The site on small ribosomal subunit protein bS6 from Candidatus Saccharibacteria posed a problem of mixed chemistry. Its β-strands displayed leucines and aromatic rings among charged side chains and exposed backbone groups, so a binder had to cover greasy surface while accommodating the polar atoms beside it.

Target sequence: MEYELTVLIHPDLESDLEKPLTKVRELIKSTGGTIKNEDVWGKKKLAYRIKKEDFAVYVCFEVELPADAPLKISNTLNITDEVLRYLLVKVDEKERKALAAAKKNAGEDSEEE

Starting design, a 79-residue minibinder: GSGVLSRSELLKLEKESRKEVKSPIAKSISYKDAIIIYLNFPEEKVAKVRVTFDEFLAGFKKLVAKRKDEYEKALAENQ

The two are predicted to dock like this:
């Protein structure tokens, strides 16, 4: 099942994102998940303070997860100090097809020799 | 409905909010911004997927107002 996992990383870690990102990557993999894409959106000012922080570094993962992975990921991220907040968004069948069509229309066909 | 937010639901919130707000700035609000708006609600609402359209719209309007203010400040500094 396809998901988008967005994590808000503590802003003090902006200069060393590999540490918290490795934790998130290993968590996804340990639950049987596969990472399809990782997109760093950058540091952004929060609308409201989260855990006494005014900023966070946003990182979005596109992942494939087995049925029991979302709960396990949530439980671990809830106790992960480097992660201020997270959001799991399920890519439903209609949207999965729409995203696949959009990528095709962007002309990103690859020809192998 | 298992209590997990779907991409379709988030896109609908964004699309309907853009229709309600009569500001050119609203066109600049993207799907990424919709995730940001949703994530800035209290943790219990986000975790339970209980952010209503009216609540999301309020957050959308705040972001529009913030960007309008930033745009106007940038114009003033260039003059």

All structures and binding effects here were model predictions, and experiments might show otherwise.

At the start, the binder's third helix lay across the target's sheet, with Ile35 and Leu39 facing it. Near the binder's N-terminus, Leu5 and Arg7 made backbone hydrogen bonds to target Lys90. Each trial mutated the best binder so far, called the baseline.

## Trial 1

Arg7Ser, Leu39Asp and Lys62Gln together greatly reduced predicted binding. Binder residue 7 lost its salt bridges to target Glu4 and Glu95. Asp39 gained one to target Arg85, but abandoned the target's Thr6, Tyr58 and Tyr86 and put a carboxylate against its Leu8 and Leu87, probably a costly place for a charge. Position 62 had no lasting contact.

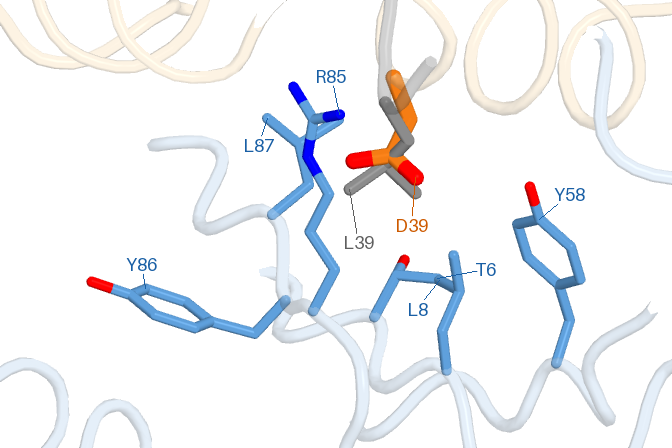
Leu39Asp near target Thr6, Leu8, Arg85 and Leu87, with the old side chain gray, the new one orange and target residues blue. The close-ups each come from a single predicted structure, whose polar contacts are dashed; a bond that most other predictions lack is treated as absent in the text.

## Trial 2

With Ser30Thr and Phe41Gln, the modelled interaction got stronger, and both entered the baseline. Thr30 stayed off the target, and Gln41 kept the backbone hydrogen bond to target Arg85. Nearby, binder Asn40 and Pro42 picked up target Tyr48, while Arg7 let go of target Glu95. The loop around residue 41 may have settled more favorably, though neither mutation could be credited alone.

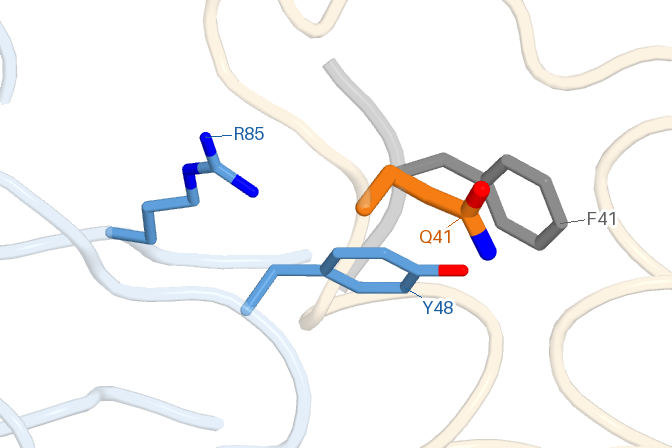
Phe41Gln beside target Tyr48 and Arg85.

## Trial 3

The design carrying Ser6Glu, Lys22Gly and Arg50Glu was expected to be a much weaker binder. Glu6 sat near the like charge of target Glu95, Gly22 made no contact, and Glu50 reached target Tyr3, Pro70 and Leu88 as the pose shifted. Binder Leu5 lost its backbone bond to target Lys90, and Arg7 its salt bridge to target Glu4. The new contacts apparently did not repay those losses.

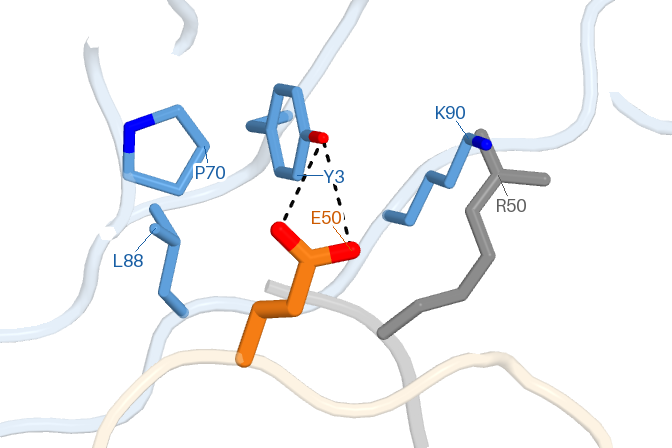
Arg50Glu near target Tyr3, Pro70 and Leu88, with the old binder laid onto the new pose.

## Trial 4

Glu14Trp and Ser17Ala improved predicted binding and were carried forward. Neither position, both in the binder's first helix, touched the target consistently before or after. Binder Asn40 exchanged a hydrogen bond to target Tyr48 for one to Tyr58, but the contacts offered no clear explanation. Alanine favors helices more than serine does, so the benefit may have been internal.

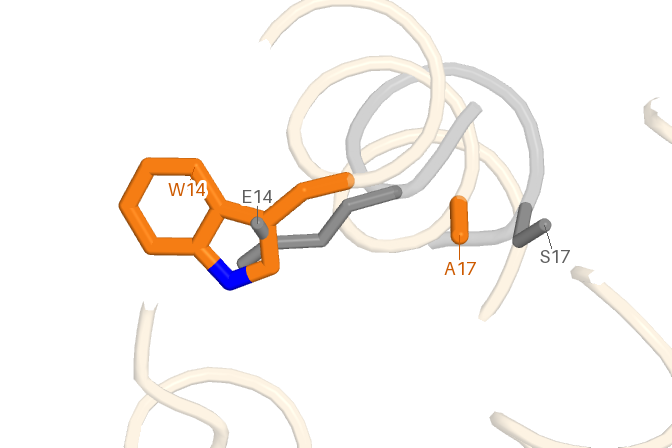
Glu14Trp and Ser17Ala, with no target residue close enough to draw.

## Trial 5

Ser8Tyr with Ile35Ser made the design less likely to bind, by the model. Tyr8 traded serine's hydrogen bonds to target Asp92 for contact with Lys94. Ile35 had rested against target Thr6 and Trp41, which the small, polar serine only grazed. Lost nonpolar burial was a plausible cause, although the lost hydrogen bonds could also have contributed.

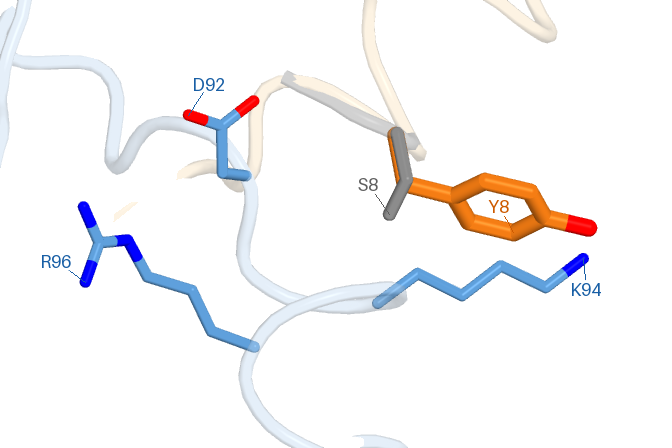
Ser8Tyr near target Asp92, Lys94 and Arg96.

## Trial 6

Predicted binding fell sharply with Lys15Asp and Lys32Leu. Binder position 15 remained out of contact, and Leu32 lay against target Trp41 as the lysine had. Elsewhere, binder Asn40 lost its bond to target Tyr58. These changes hardly explained so large a drop, though aspartate is poor in helices, and lysine may have better suited the nearby target Asp39.

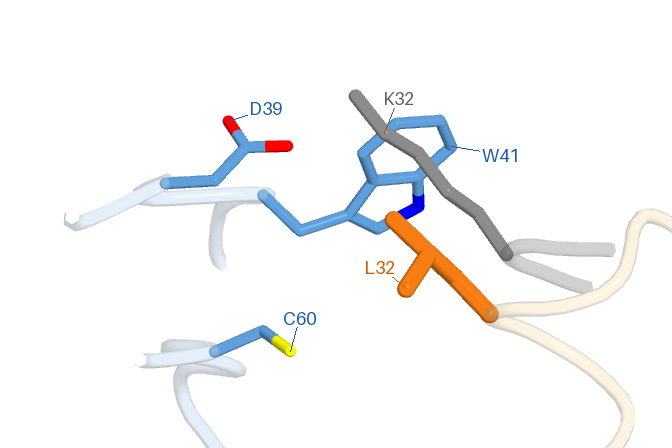
Lys32Leu beside target Asp39, Trp41 and Cys60.

## Trial 7

Arg7Met, Gln41Arg and Pro42Glu weakened the modelled interaction. Met7 kept the backbone bond to target Lys90 and the contact with Val91, but could not replace arginine's salt bridges, then to target Glu4 and Glu93. Binder residues 41 and 42 kept their partners, target Arg85 and Tyr48. Removing a positive charge from that acidic patch was a likely cost.

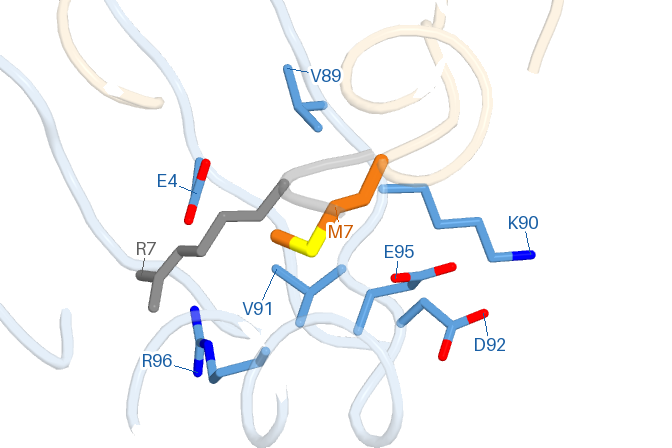
Arg7Met among target Glu4, Lys90, Val91 and Glu95.

## Trial 8

Arg7Tyr, paired with the reversion Gln41Phe, left predicted binding much reduced. Tyr7 hydrogen-bonded to target Glu4 and lay against Val89, Val91 and Glu95, yet the salt bridges were gone again. Phe41 kept the backbone bond to target Arg85. A neutral hydroxyl seemed a poor substitute for arginine's charge, though the reversion also undid half of trial 2.

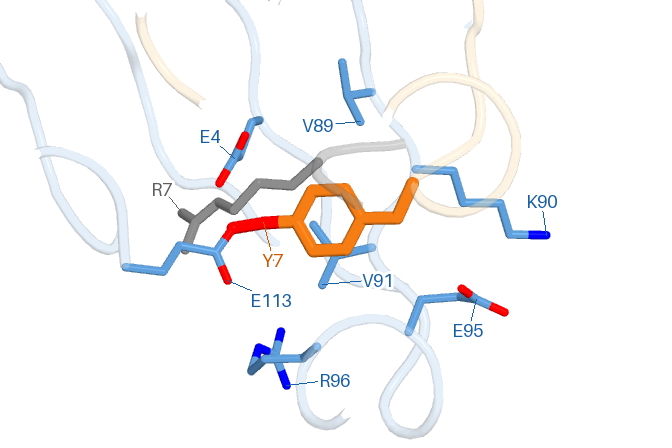
Arg7Tyr among target Glu4, Val89, Val91 and Glu95.

## Trial 9

Ser6Glu, Lys27Arg and Val49Leu gave what was expected to be a stronger binder, which became the baseline. Glu6 settled against target Lys90, Leu49 brushed target Leu87, and Arg27 stayed clear. Binder Val4 also reached target Lys90, and Leu5 added a backbone bond to target Leu88, suggesting a better-seated N-terminal segment. Ser6Glu had also appeared in trial 3, so its effect apparently depended on context or was outweighed there.

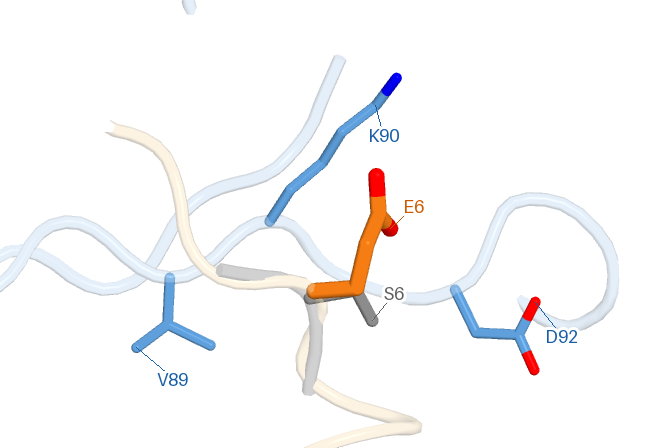
Ser6Glu beside target Val89, Lys90 and Asp92.

## Trial 10

The modelled interaction became far weaker with Tyr38Val and Pro42Ile. Val38 still met target Leu87, but Ile42 lay against target Arg85 instead of Tyr48, and binder Leu39 lost its backbone bond to Arg85. Giving up a broad ring and a rigid proline may have loosened the end of the third helix.

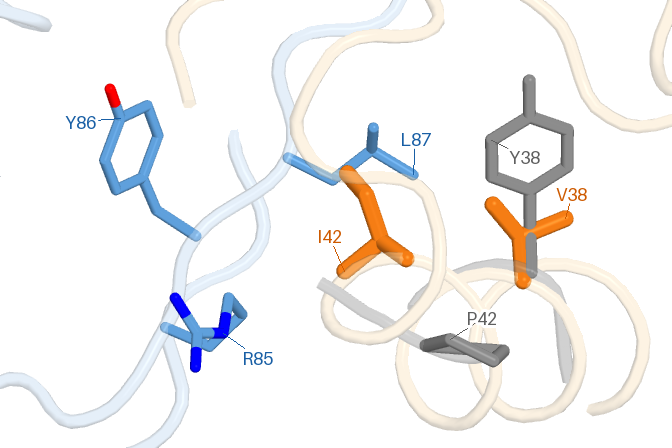
Pro42Ile and Tyr38Val near target Arg85, Tyr86 and Leu87, with the old binder laid onto the new pose.

## Trial 11

Lys15Arg and Ser28Thr left predicted binding essentially unchanged, and the baseline stood. Arg15 reached Glu113 at the target's C-terminus, while Thr28 stayed off the interface. Touching a probably mobile tail seemed to be worth little.

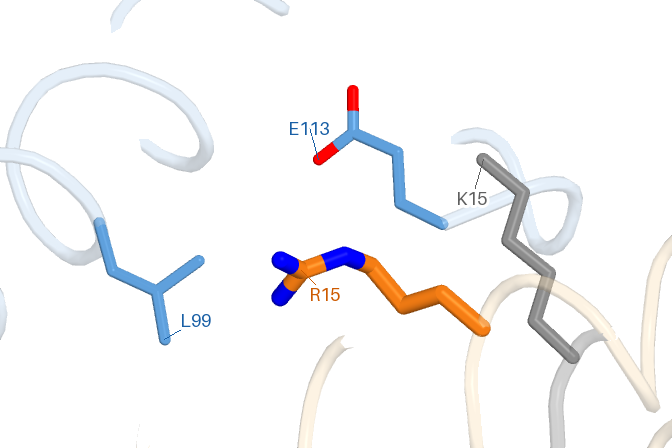
Lys15Arg near target Leu99 and Glu113.

## Trial 12

Ile35Leu and Leu39Phe made binding much less likely, by the model. Both residues kept their partners, including target Trp41 for position 35 and Leu8 and Leu87 for position 39, while binder Glu43 lost its salt bridge to target Arg85. The contacts explained little, but shape probably mattered, since different branching and a larger ring can fit worse against the same neighbors.

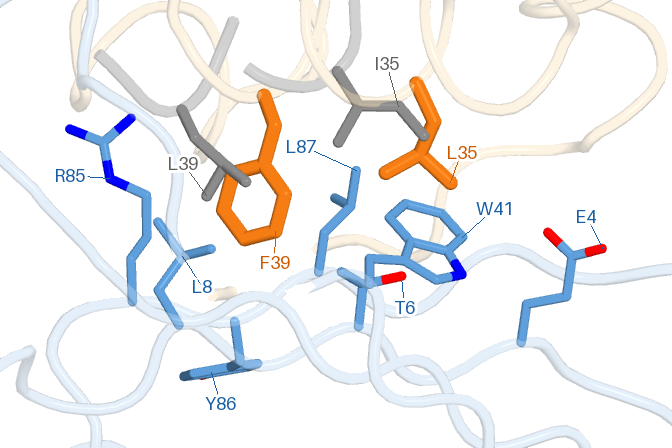
Leu39Phe and Ile35Leu against target Thr6, Leu8, Trp41 and Leu87.

## Trial 13

A large loss of predicted binding followed Ile35Tyr, Leu39Ile and Asn40Leu. Tyr35 made new hydrogen bonds to the target's sheet, but Ile39 no longer reached target Thr6, and Leu40 could not make asparagine's bonds to target Ala47 and Tyr58. Binder Pro42, Glu43 and Val46 lost contacts too. The bulky tyrosine may have gained its partners at the expense of the surrounding fit.

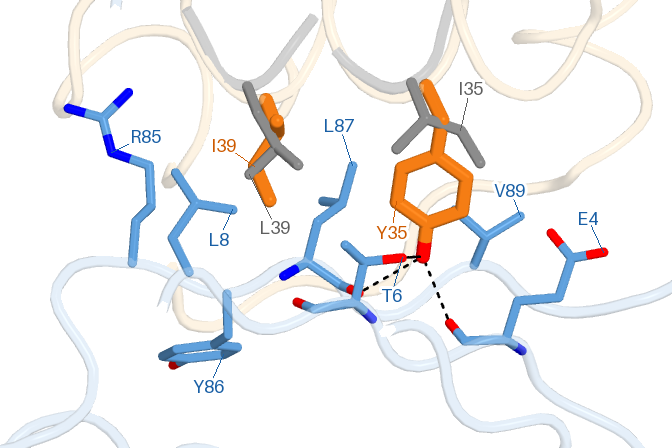
Leu39Ile and Ile35Tyr near target Glu4, Thr6, Leu8 and Leu87.

## Trial 14

With Glu6Asp and Ile36Met, the design was expected to be a weaker binder. Asp6 formed a salt bridge to target Lys90, and Met36 kept isoleucine's contacts with target Trp41, Lys44 and Tyr58, while the bridge from binder Glu43 to target Arg85 disappeared. The cause was unclear, though flexible methionine may have been costlier to hold in place.

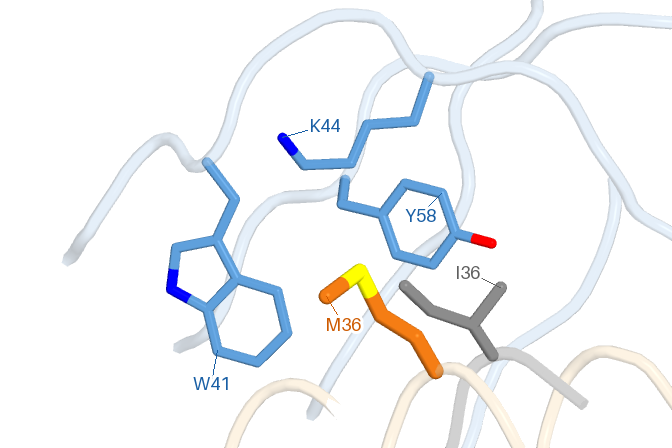
Ile36Met against target Trp41, Lys44 and Tyr58.

## Trial 15

Lys15Arg with Lys61Arg made no appreciable difference to the modelled interaction and was not kept. Both mutations preserved the charge, and neither binder position held a lasting contact with the target.

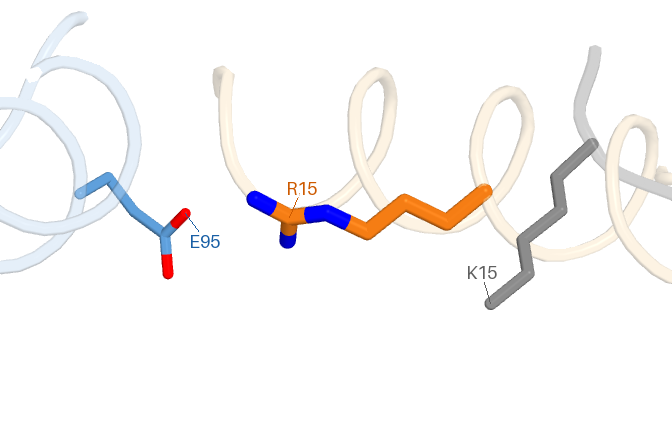
Lys15Arg near target Glu95.

## Trial 16

Tyr31His and Asn40Gln reduced predicted binding greatly. The shorter His31 lost tyrosine's hydrogen bond to target Glu4 and only skimmed that residue. The longer Gln40 still bonded to target Tyr58, but its partner on the target's backbone switched from Ala47 to Lys45. Reach probably mattered at one or both of these polar positions.

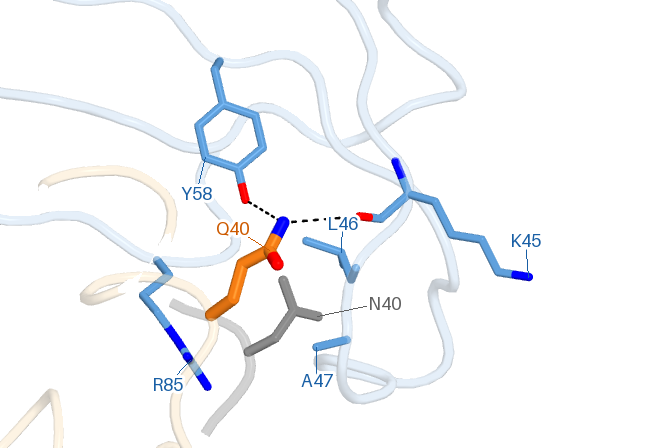
Asn40Gln among target Lys45, Leu46, Ala47 and Tyr58.

## Trial 17

After Ser28Thr and Lys61Arg, the design was about as likely to bind as the baseline, by the model, and did not replace it. Both were conservative mutations away from the interface, and the contacts stayed as they were.

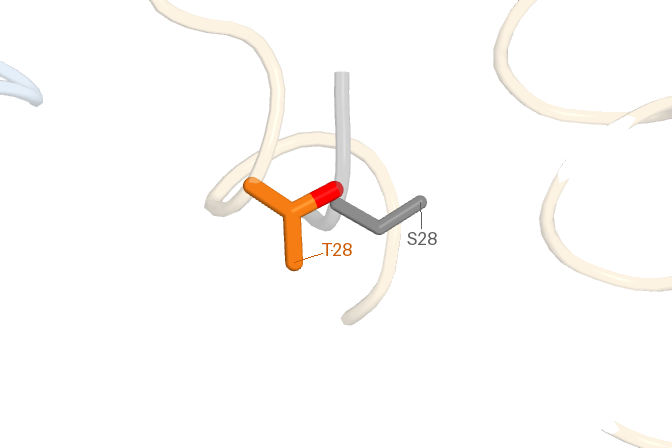
Ser28Thr, with no target residue close enough to draw.

## Trial 18

Predicted binding held about level with Lys15Arg and Lys62Ser, so the baseline remained. Arg15 made only glancing contact with target Ala98 and Ala102, and position 62 had no stable partner. That tolerance suggested the loss in trial 1 came from binder position 7, 39 or both.

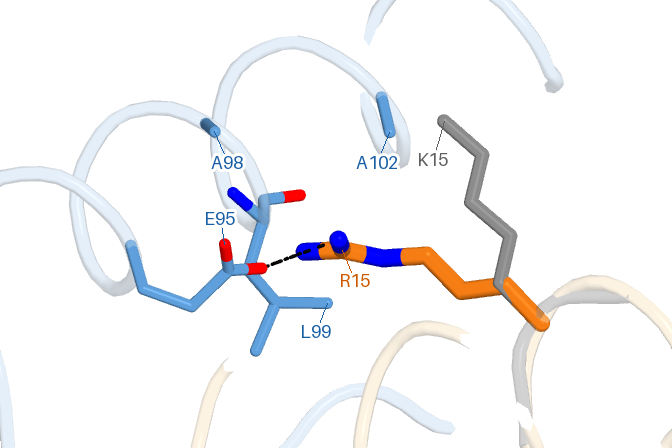
Lys15Arg near target Ala98, Leu99 and Ala102, with the old binder laid onto the new pose.

## Trial 19

The modelled interaction weakened with Lys32Tyr and Leu39Thr. Tyr32 retained the contact with target Trp41. Thr39 gained a hydrogen bond to target Tyr58 and still touched Leu8 and Leu87, but lost its packing against the target's Thr6, Arg85 and Tyr86. The smaller side chain probably left this patch underfilled.

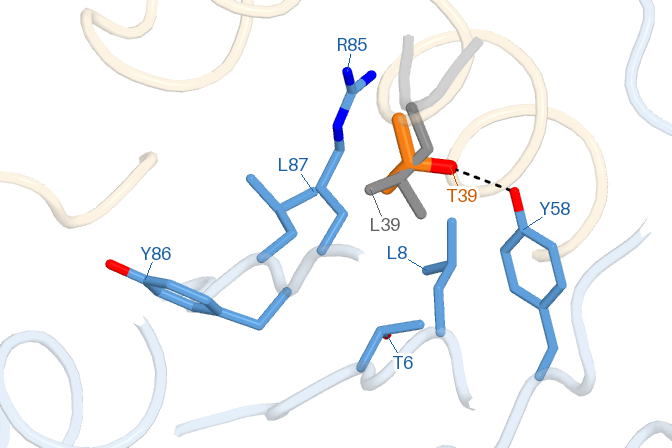
Leu39Thr among target Thr6, Leu8, Tyr58 and Leu87.

## What the target wanted

The best design came from trial 9 and was expected to be a far stronger binder than the start, with a confidently modelled interface. It carried Ser6Glu, Glu14Trp, Ser17Ala, Lys27Arg, Ser30Thr, Phe41Gln and Val49Leu.

Final design: GSGVLERSELLKLWKEARKEVKSPIARSITYKDAIIIYLNQPEEKVAKLRVTFDEFLAGFKKLVAKRKDEYEKALAENQ

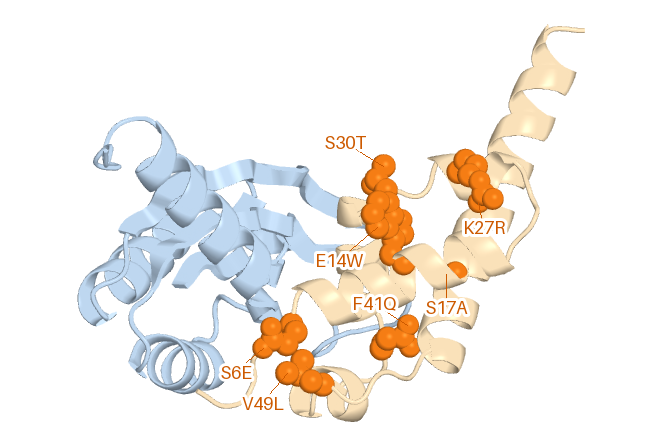
The final complex, with the target pale blue, the binder pale orange and side chains that differ from the start as orange spheres.

Mutations always came in groups, so preferences at single positions remained inferences. The predictions favored an aliphatic center on the binder: Leu39 against target Thr6, Leu8 and Leu87, with Ile35 and Ile36 against target Trp41. Every design that replaced one of these fared worse, even when the replacement was also hydrophobic.

Around that center, they favored polar groups of the right charge and reach: binder Arg7 and Tyr31 for target Glu4, Asn40 for target Ala47 and Tyr58, and Glu43 for target Arg85. They also favored keeping the binder's N-terminal backbone bonded to target Leu88 and Lys90, its Tyr38 on target Leu87, and its Pro42 on target Tyr48.

The predicted gains came from groups of mutations at the rim or away from the target. The changes to avoid were neutralizing Arg7, putting charge or polarity into the aliphatic center, and sacrificing its fit for an extra hydrogen bond.